Researcher: The target is a bacterial DUF2452 domain-containing protein: MAMKESKKPDAVVYDKDKQQYNAHILPYATGVGAPQITAPDVSSWKNTQVQTVNHEFKAQFNALKEQYAQMMESYDFNKRIYSSKFSFEPIIGETYFLYLDKQGSDFLSLIPPTQCRFEYLATCTIGPDKIWIKRD

The starting minibinder is: SEERERERQRRRRRQLAEMIRGWLRRLSESDYENDDPYLMAMLEEMEYWLRILKAMGASEEELREIIRDLEELEKKVNEKGKEMIREHIEILQ

A model of the two together, with the target as the first chain:
């Protein structure tokens, strides 16, 4: 019961300047913004180093975020291609075109948009790993 | 090399033939009304694809297979569709 944290609020008050300066230690982000480190005891040197370290981790976080976004775009495109209608075996490195038929289904074709009356969606190639690359 | 390019063109031609045959089978197996606007639109586009295939020098066997598929589809379409399919067959002959 009375072993609750030393809720002596007064000691906390003046360390308010230090605690304010120490800012809250943020938990490591699980998908919300870049993580940030704060120091509980701040000197000019510590504060400078913390700013540098936070900048570096923010840069790394943003690079990973960009890589993930690019991977998801590729995944979504490949899901769309492999769900589309085609009955031929695509040739690695050749260009193909994705169209929308009038019933709203995707189909893959060799016929370029200058010679096809259906709605053009994308130009693509297939790599040796069987992953499709959007070229437009 | 010239031989490599000829083989590439033959592969592209076979792909186009398979694309056309895939569409003809799909249309033949569907439950569309015999005058459905989607079916008619596909038949109009098919004429263009068949002219391209013919210009690419499709083999007699490839053309014969496509003609058989067109004849099966002809049984399921209205008189306007039958006329279009007969014109398609003429392109291939």
């Amino acid at each position: 019961m009375a072993m609750k944290e030393s809720k002596k609020p007064d000691a906390v008050v003046y360390d308010k300047d230090k605690q304010q300066y120490n800012a809250h230690i943020l938990p490591y982000a699980t998908g919300v913004g870049a993580p940030q480190i704060t120091a509980p005891d701040v000197s000019s040197w510590k504060n400078t180093q913390v700013q540098t370290v936070n900048h570096e981790f923010k840069a790394q976080f943003n690079a990973l975020k960009e890589q993930y976004a690019q991977m998801m775009e590729s995944y979504d495109f490949n899901k769309r291609i492999y769900s589309s209608k085609f009955s031929f075996e695509p040739i690695i490195g050749e260009t193909y075109f994705l169209y929308l038929d009038k019933q709203g289904s995707d189909f893959l074709s060799l016929i370029p948009p200058t010679q096809c009356r259906f709605e053009y969606l994308a130009t693509c190639t297939i790599g040796p790993d069987k992953i499709w690359i959007k070229r437009d | 090399s010239e031989e490599r390019e000829r083989e590439r063109q033959r592969r592209r031609r076979r792909q186009l033939a398979e694309m056309i045959r895939g569409w003809l089978r799909r249309l033949s197996e569907s439950d569309y009304e015999n005058d459905d606007p989607y079916l008619m639109a596909m038949l109009e586009e098919m004429e263009y694809w068949l002219r391209i295939l013919k210009a690419m020098g499709a083999s007699e066997e490839e053309l014969r297979e496509i003609i058989r598929d067109l004849e099966e589809l002809e049984k399921k379409v209205n008189e306007k569709g039958k006329e279009m399919i007969r014109e398609h067959i003429e392109i291939l002959q």

Where does it sit?

Modeller: Its first helix lies against target F88, I91, E94, Y96 and L110, and its second meets D101 to Q103 and Q115 to F118. Residues we number 85 or above are the target's, the rest the binder's. All structures and binding outcomes here are computed, not measured. Each variant is compared with the template, the best design so far.

Researcher: Would you expect E45K to destabilise the complex?

Modeller: Yes, it is likely greatly destabilised. E45, on helix 2, forms a salt bridge with R117, hydrogen-bonds to its backbone and touches F118. Lysine gives no reliable pose, plausibly because two positive charges now meet.

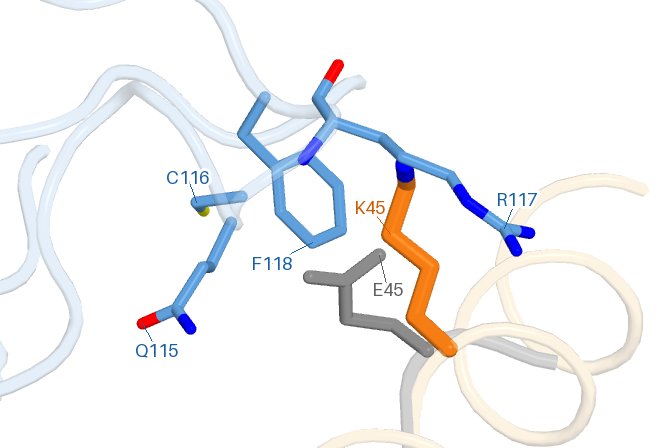
E45K overlaid on the template's pose near Q115 to F118, with the old side chain gray, the new orange and target residues blue. Throughout, dashed lines are the polar contacts of just the one model drawn; the text counts only contacts that most of the models share.

Researcher: True or false: L16A with R26Q binds less tightly than the template.

Modeller: True, much less tightly by prediction. On helix 1, L16 grazes L110 and I111, while R26 rests against K85. Both side chains shrink, but with no dependable pose, neither can be singled out.

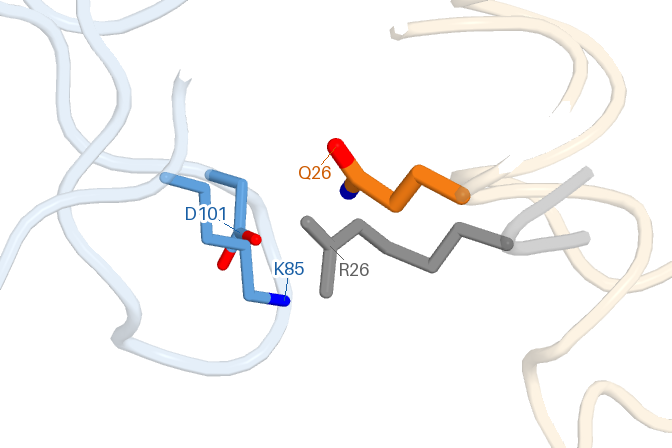
R26Q beside target K85 and D101.

Researcher: Briefly, what is the expected effect of Q15R with A41M?

Modeller: Sharply diminished binding. Q15 nestles among F88, I91, Y96 and L110, hydrogen-bonding to Y96 and the E89 backbone; A41 only brushes K102. Arginine may fit that niche poorly, though the placement is uncertain and methionine could contribute.

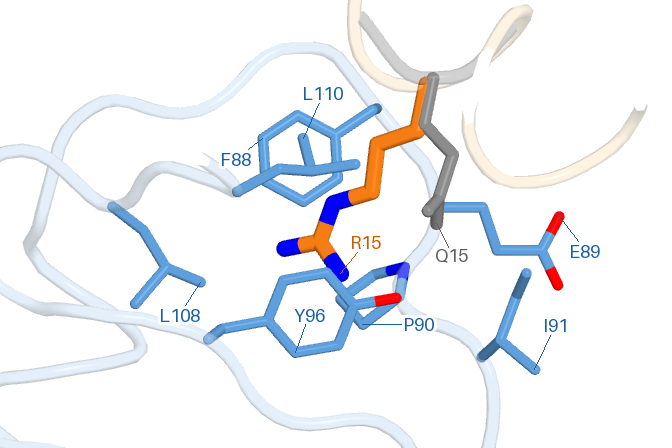
Q15R overlaid on the template's pose near F88, E89, I91 and Y96.

Researcher: Tell me if Q15M compromises binding.

Modeller: Yes, severely, in the prediction, leaving no convincing pose. Methionine suits greasy neighbours but cannot replace the amide's hydrogen bonds, which suggests packing alone is insufficient here.

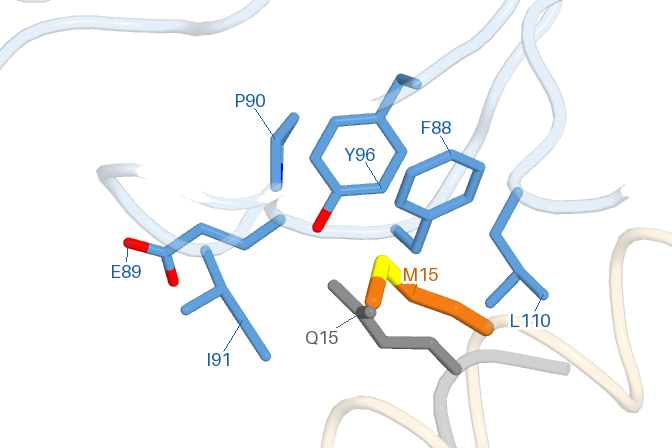
Q15M among target F88, E89, I91, Y96 and L110.

Researcher: Would I regret ordering R12Q, R26A and Y32N together?

Modeller: Probably; predicted binding gets far worse. The edits remove R12's salt bridge with E94 and shorten both R26, beside K85, and loop residue Y32, which hydrogen-bonds to Q103. No trustworthy pose remains to apportion the loss.

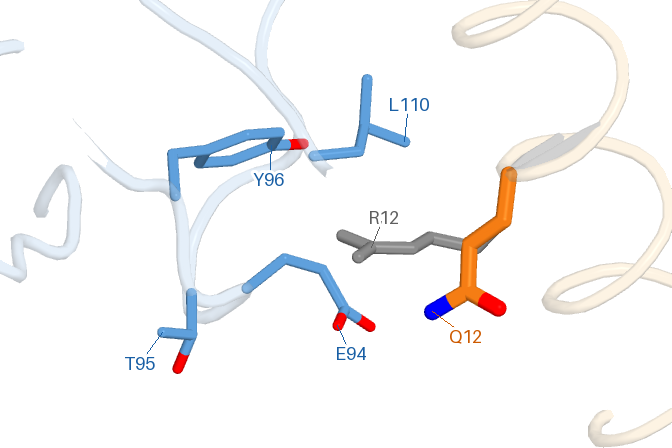
R12Q overlaid on the template's pose near E94, Y96 and L110.

Researcher: What is the expected affinity change for L16Y?

Modeller: A decrease. Tyrosine packs against L110 and I111, which leucine only skimmed, and M19 reaches I111, but W23 loses K85. The bulky ring may shift helix 1 unfavourably.

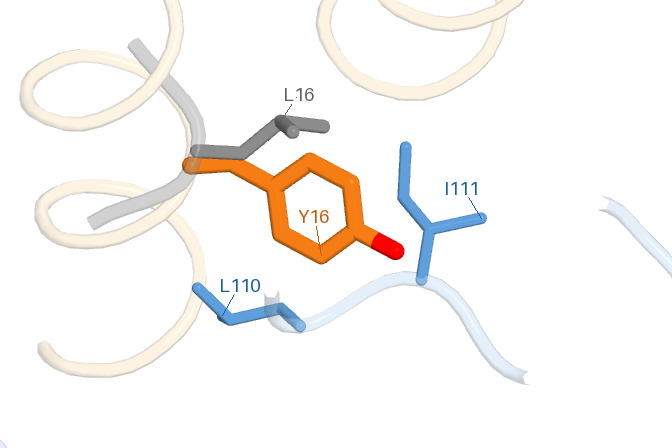
L16Y beside target L110 and I111.

Researcher: Would you expect R26Y to destabilise the complex?

Modeller: No, it is likely stabilised, and this becomes the template. Tyrosine keeps the K85 contact, perhaps benefiting from placing a neutral ring beside lysine instead of another positive charge. Elsewhere, L16 settles against L110 and Y38 leaves K102.

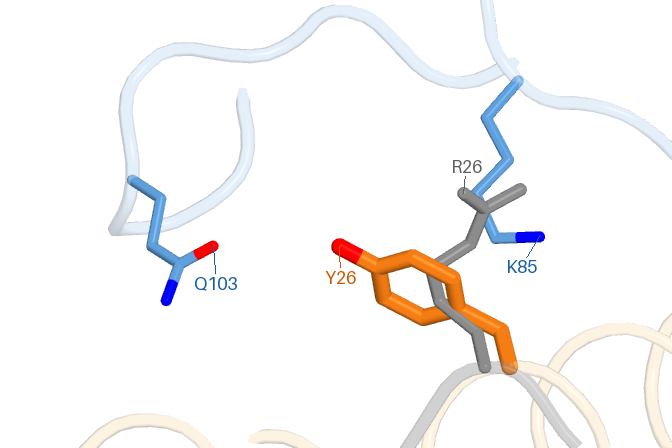
R26Y near target K85 and Q103.

Researcher: True or false: combining R8H, Q15F and G22T weakens binding.

Modeller: True, drastically, according to the model, which finds no secure pose. R8's salt bridge with E94 and Q15's hydrogen bonds are given up, while threonine adds bulk near K85 and S87. The result echoes Q15M without isolating position 15.

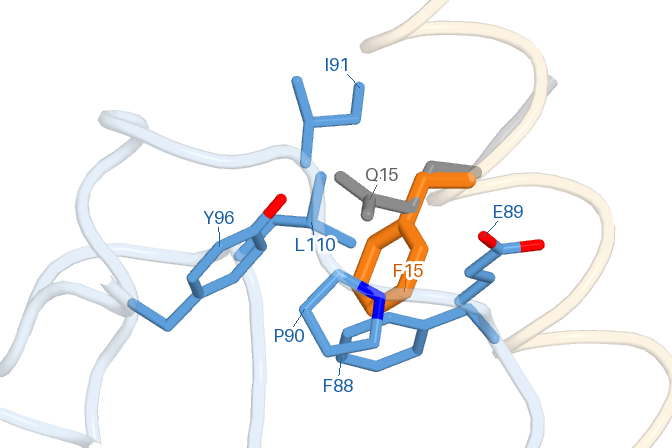
Q15F overlaid on the template's pose near F88, E89, I91 and Y96.

Researcher: In short, what should M19E do to binding?

Modeller: It is expected to diminish it greatly. Like methionine, glutamate touches F88 and S109. It trades packing against L110 for hydrogen bonds to that residue's backbone and to S109, while R8 stops packing against E94. In this template, those bonds may not repay the cost of partly burying a charge.

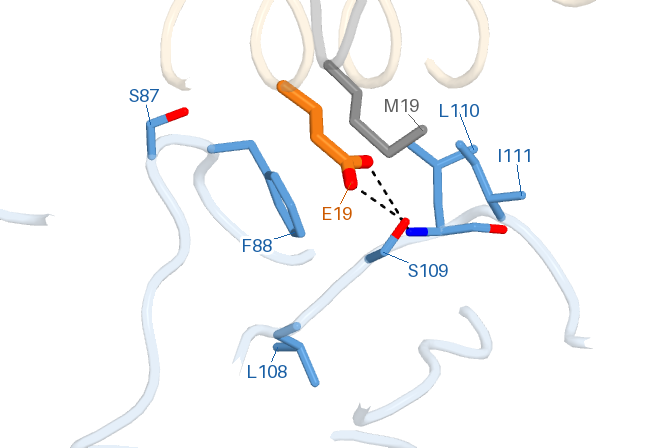
M19E near target F88, S109 and L110.

Researcher: Tell me if R8P, Y26R and E45V together compromise binding.

Modeller: Yes, predicted binding suffers badly, and the pose is unresolved. Proline can disrupt helix 1 and cannot pair with E94, Y26R reverses an earlier gain, and valine cannot hydrogen-bond through its side chain to R117. Any of these could contribute.

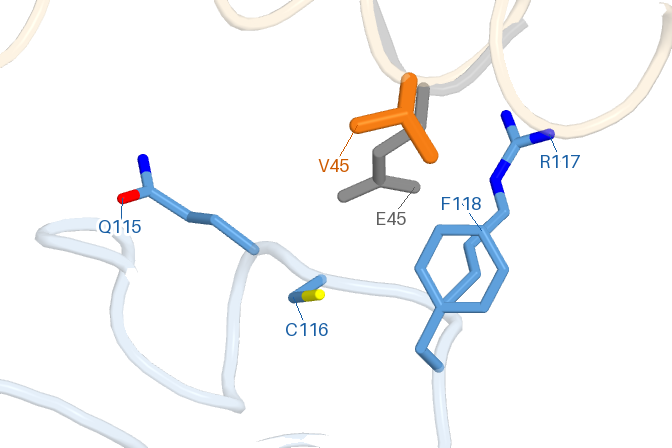
E45V overlaid on the template's pose near C116, R117 and F118.

Researcher: Is R68E something I'd regret ordering?

Modeller: Not really; predicted binding is about unchanged. Neither side chain at this helix 3 position makes lasting contact with the target. Binder E44 loses a salt bridge with R117 at no evident cost. The template stays.

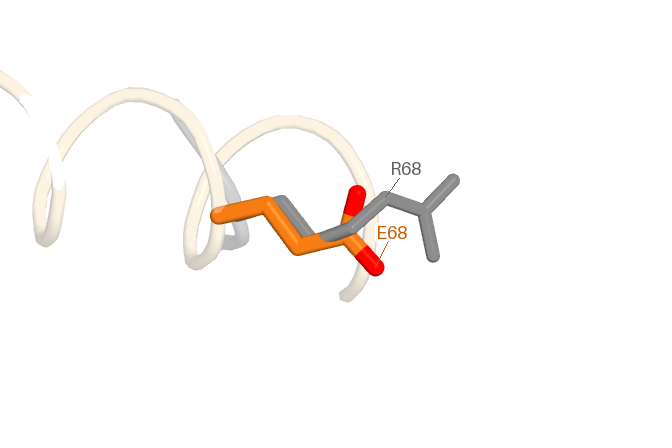
R68E, with no target residue close enough to draw.

Researcher: What affinity change is expected for R8L with A41F?

Modeller: An increase, so both enter the template. Leucine gives up the E94 salt bridge but still touches E94 and adds I91. Phenylalanine extends alanine's K102 contact to R117 and F118. Y26 also gains a hydrogen bond to Q103, while E45 loses its bond to the R117 backbone. Broader nonpolar packing may explain the gain, though either edit could supply it.

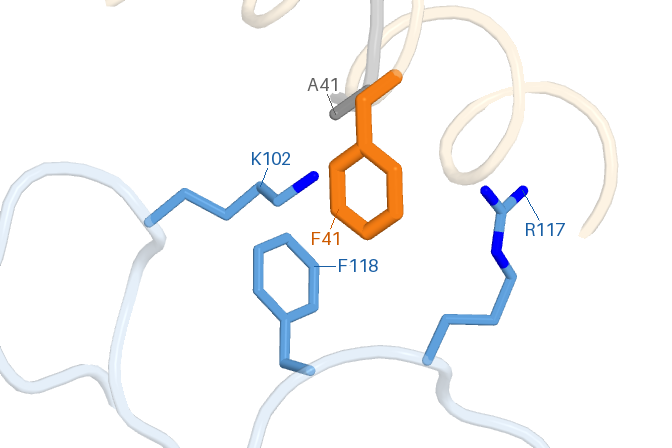
A41F beside target K102, R117 and F118.

Researcher: Would you expect Y38Q with W49L to destabilise the complex?

Modeller: Yes, it is likely much less stable, with no clear pose. On helix 2, Y38 hydrogen-bonds to D101 and lies along K102 and Q103, while W49 covers I111 and F118. Losing both rings may remove too much packing.

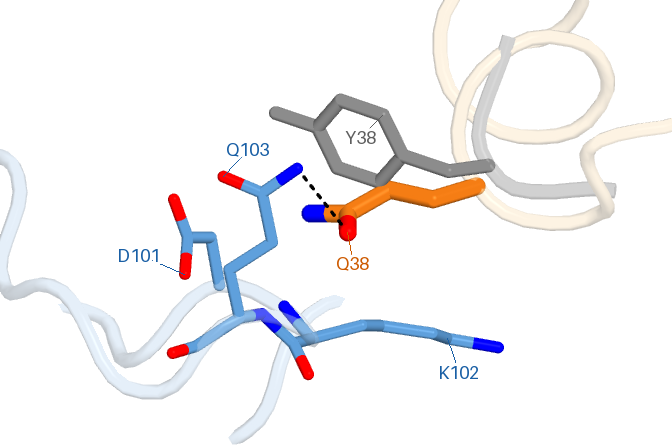
Y38Q near target D101, K102 and Q103.

Researcher: True or false: L16V, Y38L and F41W together loosen binding.

Modeller: True; modelled binding is far weaker and the placement unreliable. Leucine cannot keep Y38's bond to D101, tryptophan may crowd K102, R117 and F118, and valine shortens a marginal contact with L110 and I111. Their effects cannot be separated.

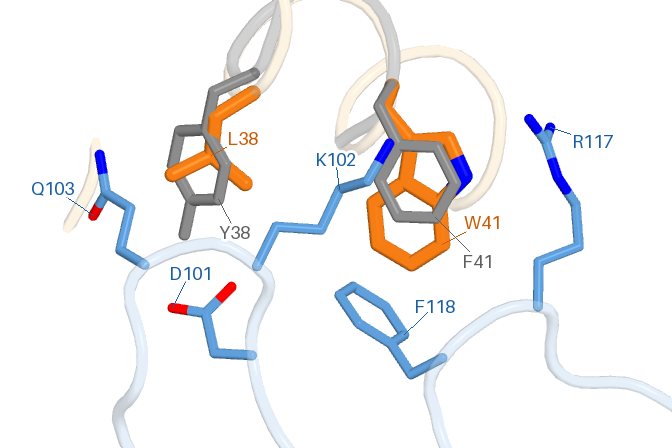
F41W and Y38L overlaid on the template's pose near D101, K102, R117 and F118.

Researcher: A short answer: what is expected from R11Q, E44R and E45D?

Modeller: Much weaker binding, without a settled pose. R11 rests against I91, and both glutamates form salt bridges with R117 in this template. Arginine may repel R117 and aspartate may fall short of it, though R11Q could also matter.

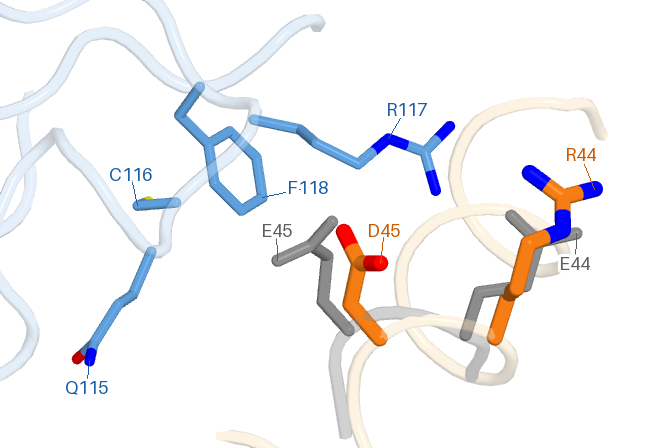
E45D and E44R overlaid on the template's pose near Q115 to F118.

Researcher: Tell me if E18L, M19E and W49M together compromise binding.

Modeller: They don't; they are predicted to strengthen it, and all three are kept. L18 stays against F88 but loses the backbone hydrogen bond with S87. E19 again bonds to S109 and the L110 backbone. M49 keeps F118 and releases I111, which L16 now touches. M19E alone was very harmful in an earlier template, so context matters. Removing the neighbouring negative charge at 18 may accommodate it, but no variant isolates that.

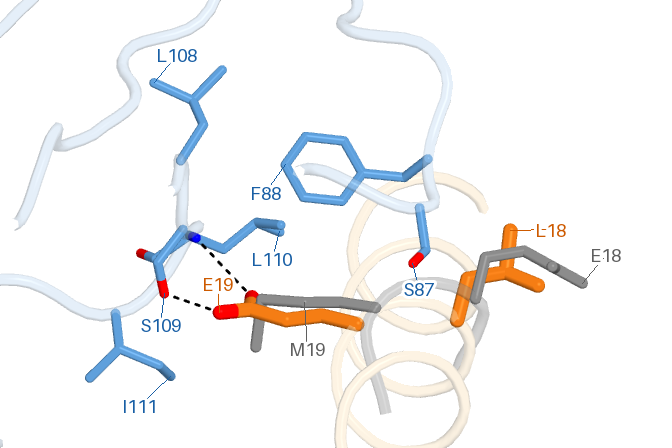
M19E and E18L near target S87, F88, S109 and L110.

Researcher: Which design is best overall?

Modeller: That one, carrying R8L, E18L, M19E, R26Y, A41F and W49M. Its interface is confidently modelled, and it is predicted to bind far better than the start: SEERERELQRRRRRQLALEIRGWLRYLSESDYENDDPYLMFMLEEMEYMLRILKAMGASEEELREIIRDLEELEKKVNEKGKEMIREHIEILQ

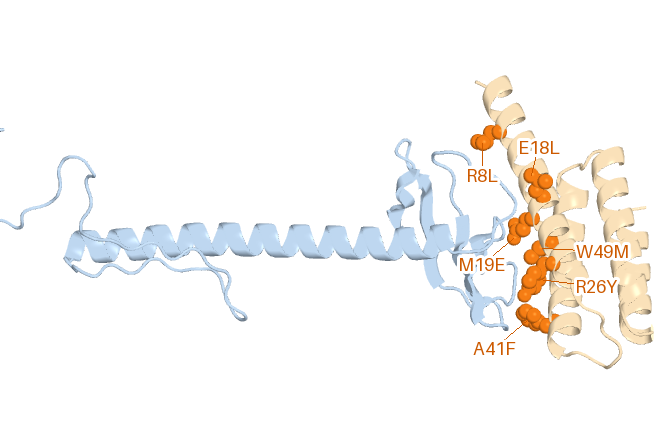
The final complex, with the target pale blue, the binder pale orange and side chains differing from the start as orange spheres.

Researcher: So what does this target want from a binder?

Modeller: On helix 1, the predictions favor glutamine at 15, hydrogen-bonding to Y96 and the E89 backbone, and tyrosine at 26, near K85 and Q103. On helix 2, they favor glutamate at 45, facing R117. Less directly, they support R12 pairing with E94, Y38 bonding to D101, and nonpolar side chains at 8, 18, 41 and 49 against I91, F88 and F118.

They argue against positive charge facing R117, methionine at 15 and tyrosine at 16. Glutamate at 19 is favored only alongside other changes, here including L18 and M49, so extra hydrogen bonds need judging together with their surroundings.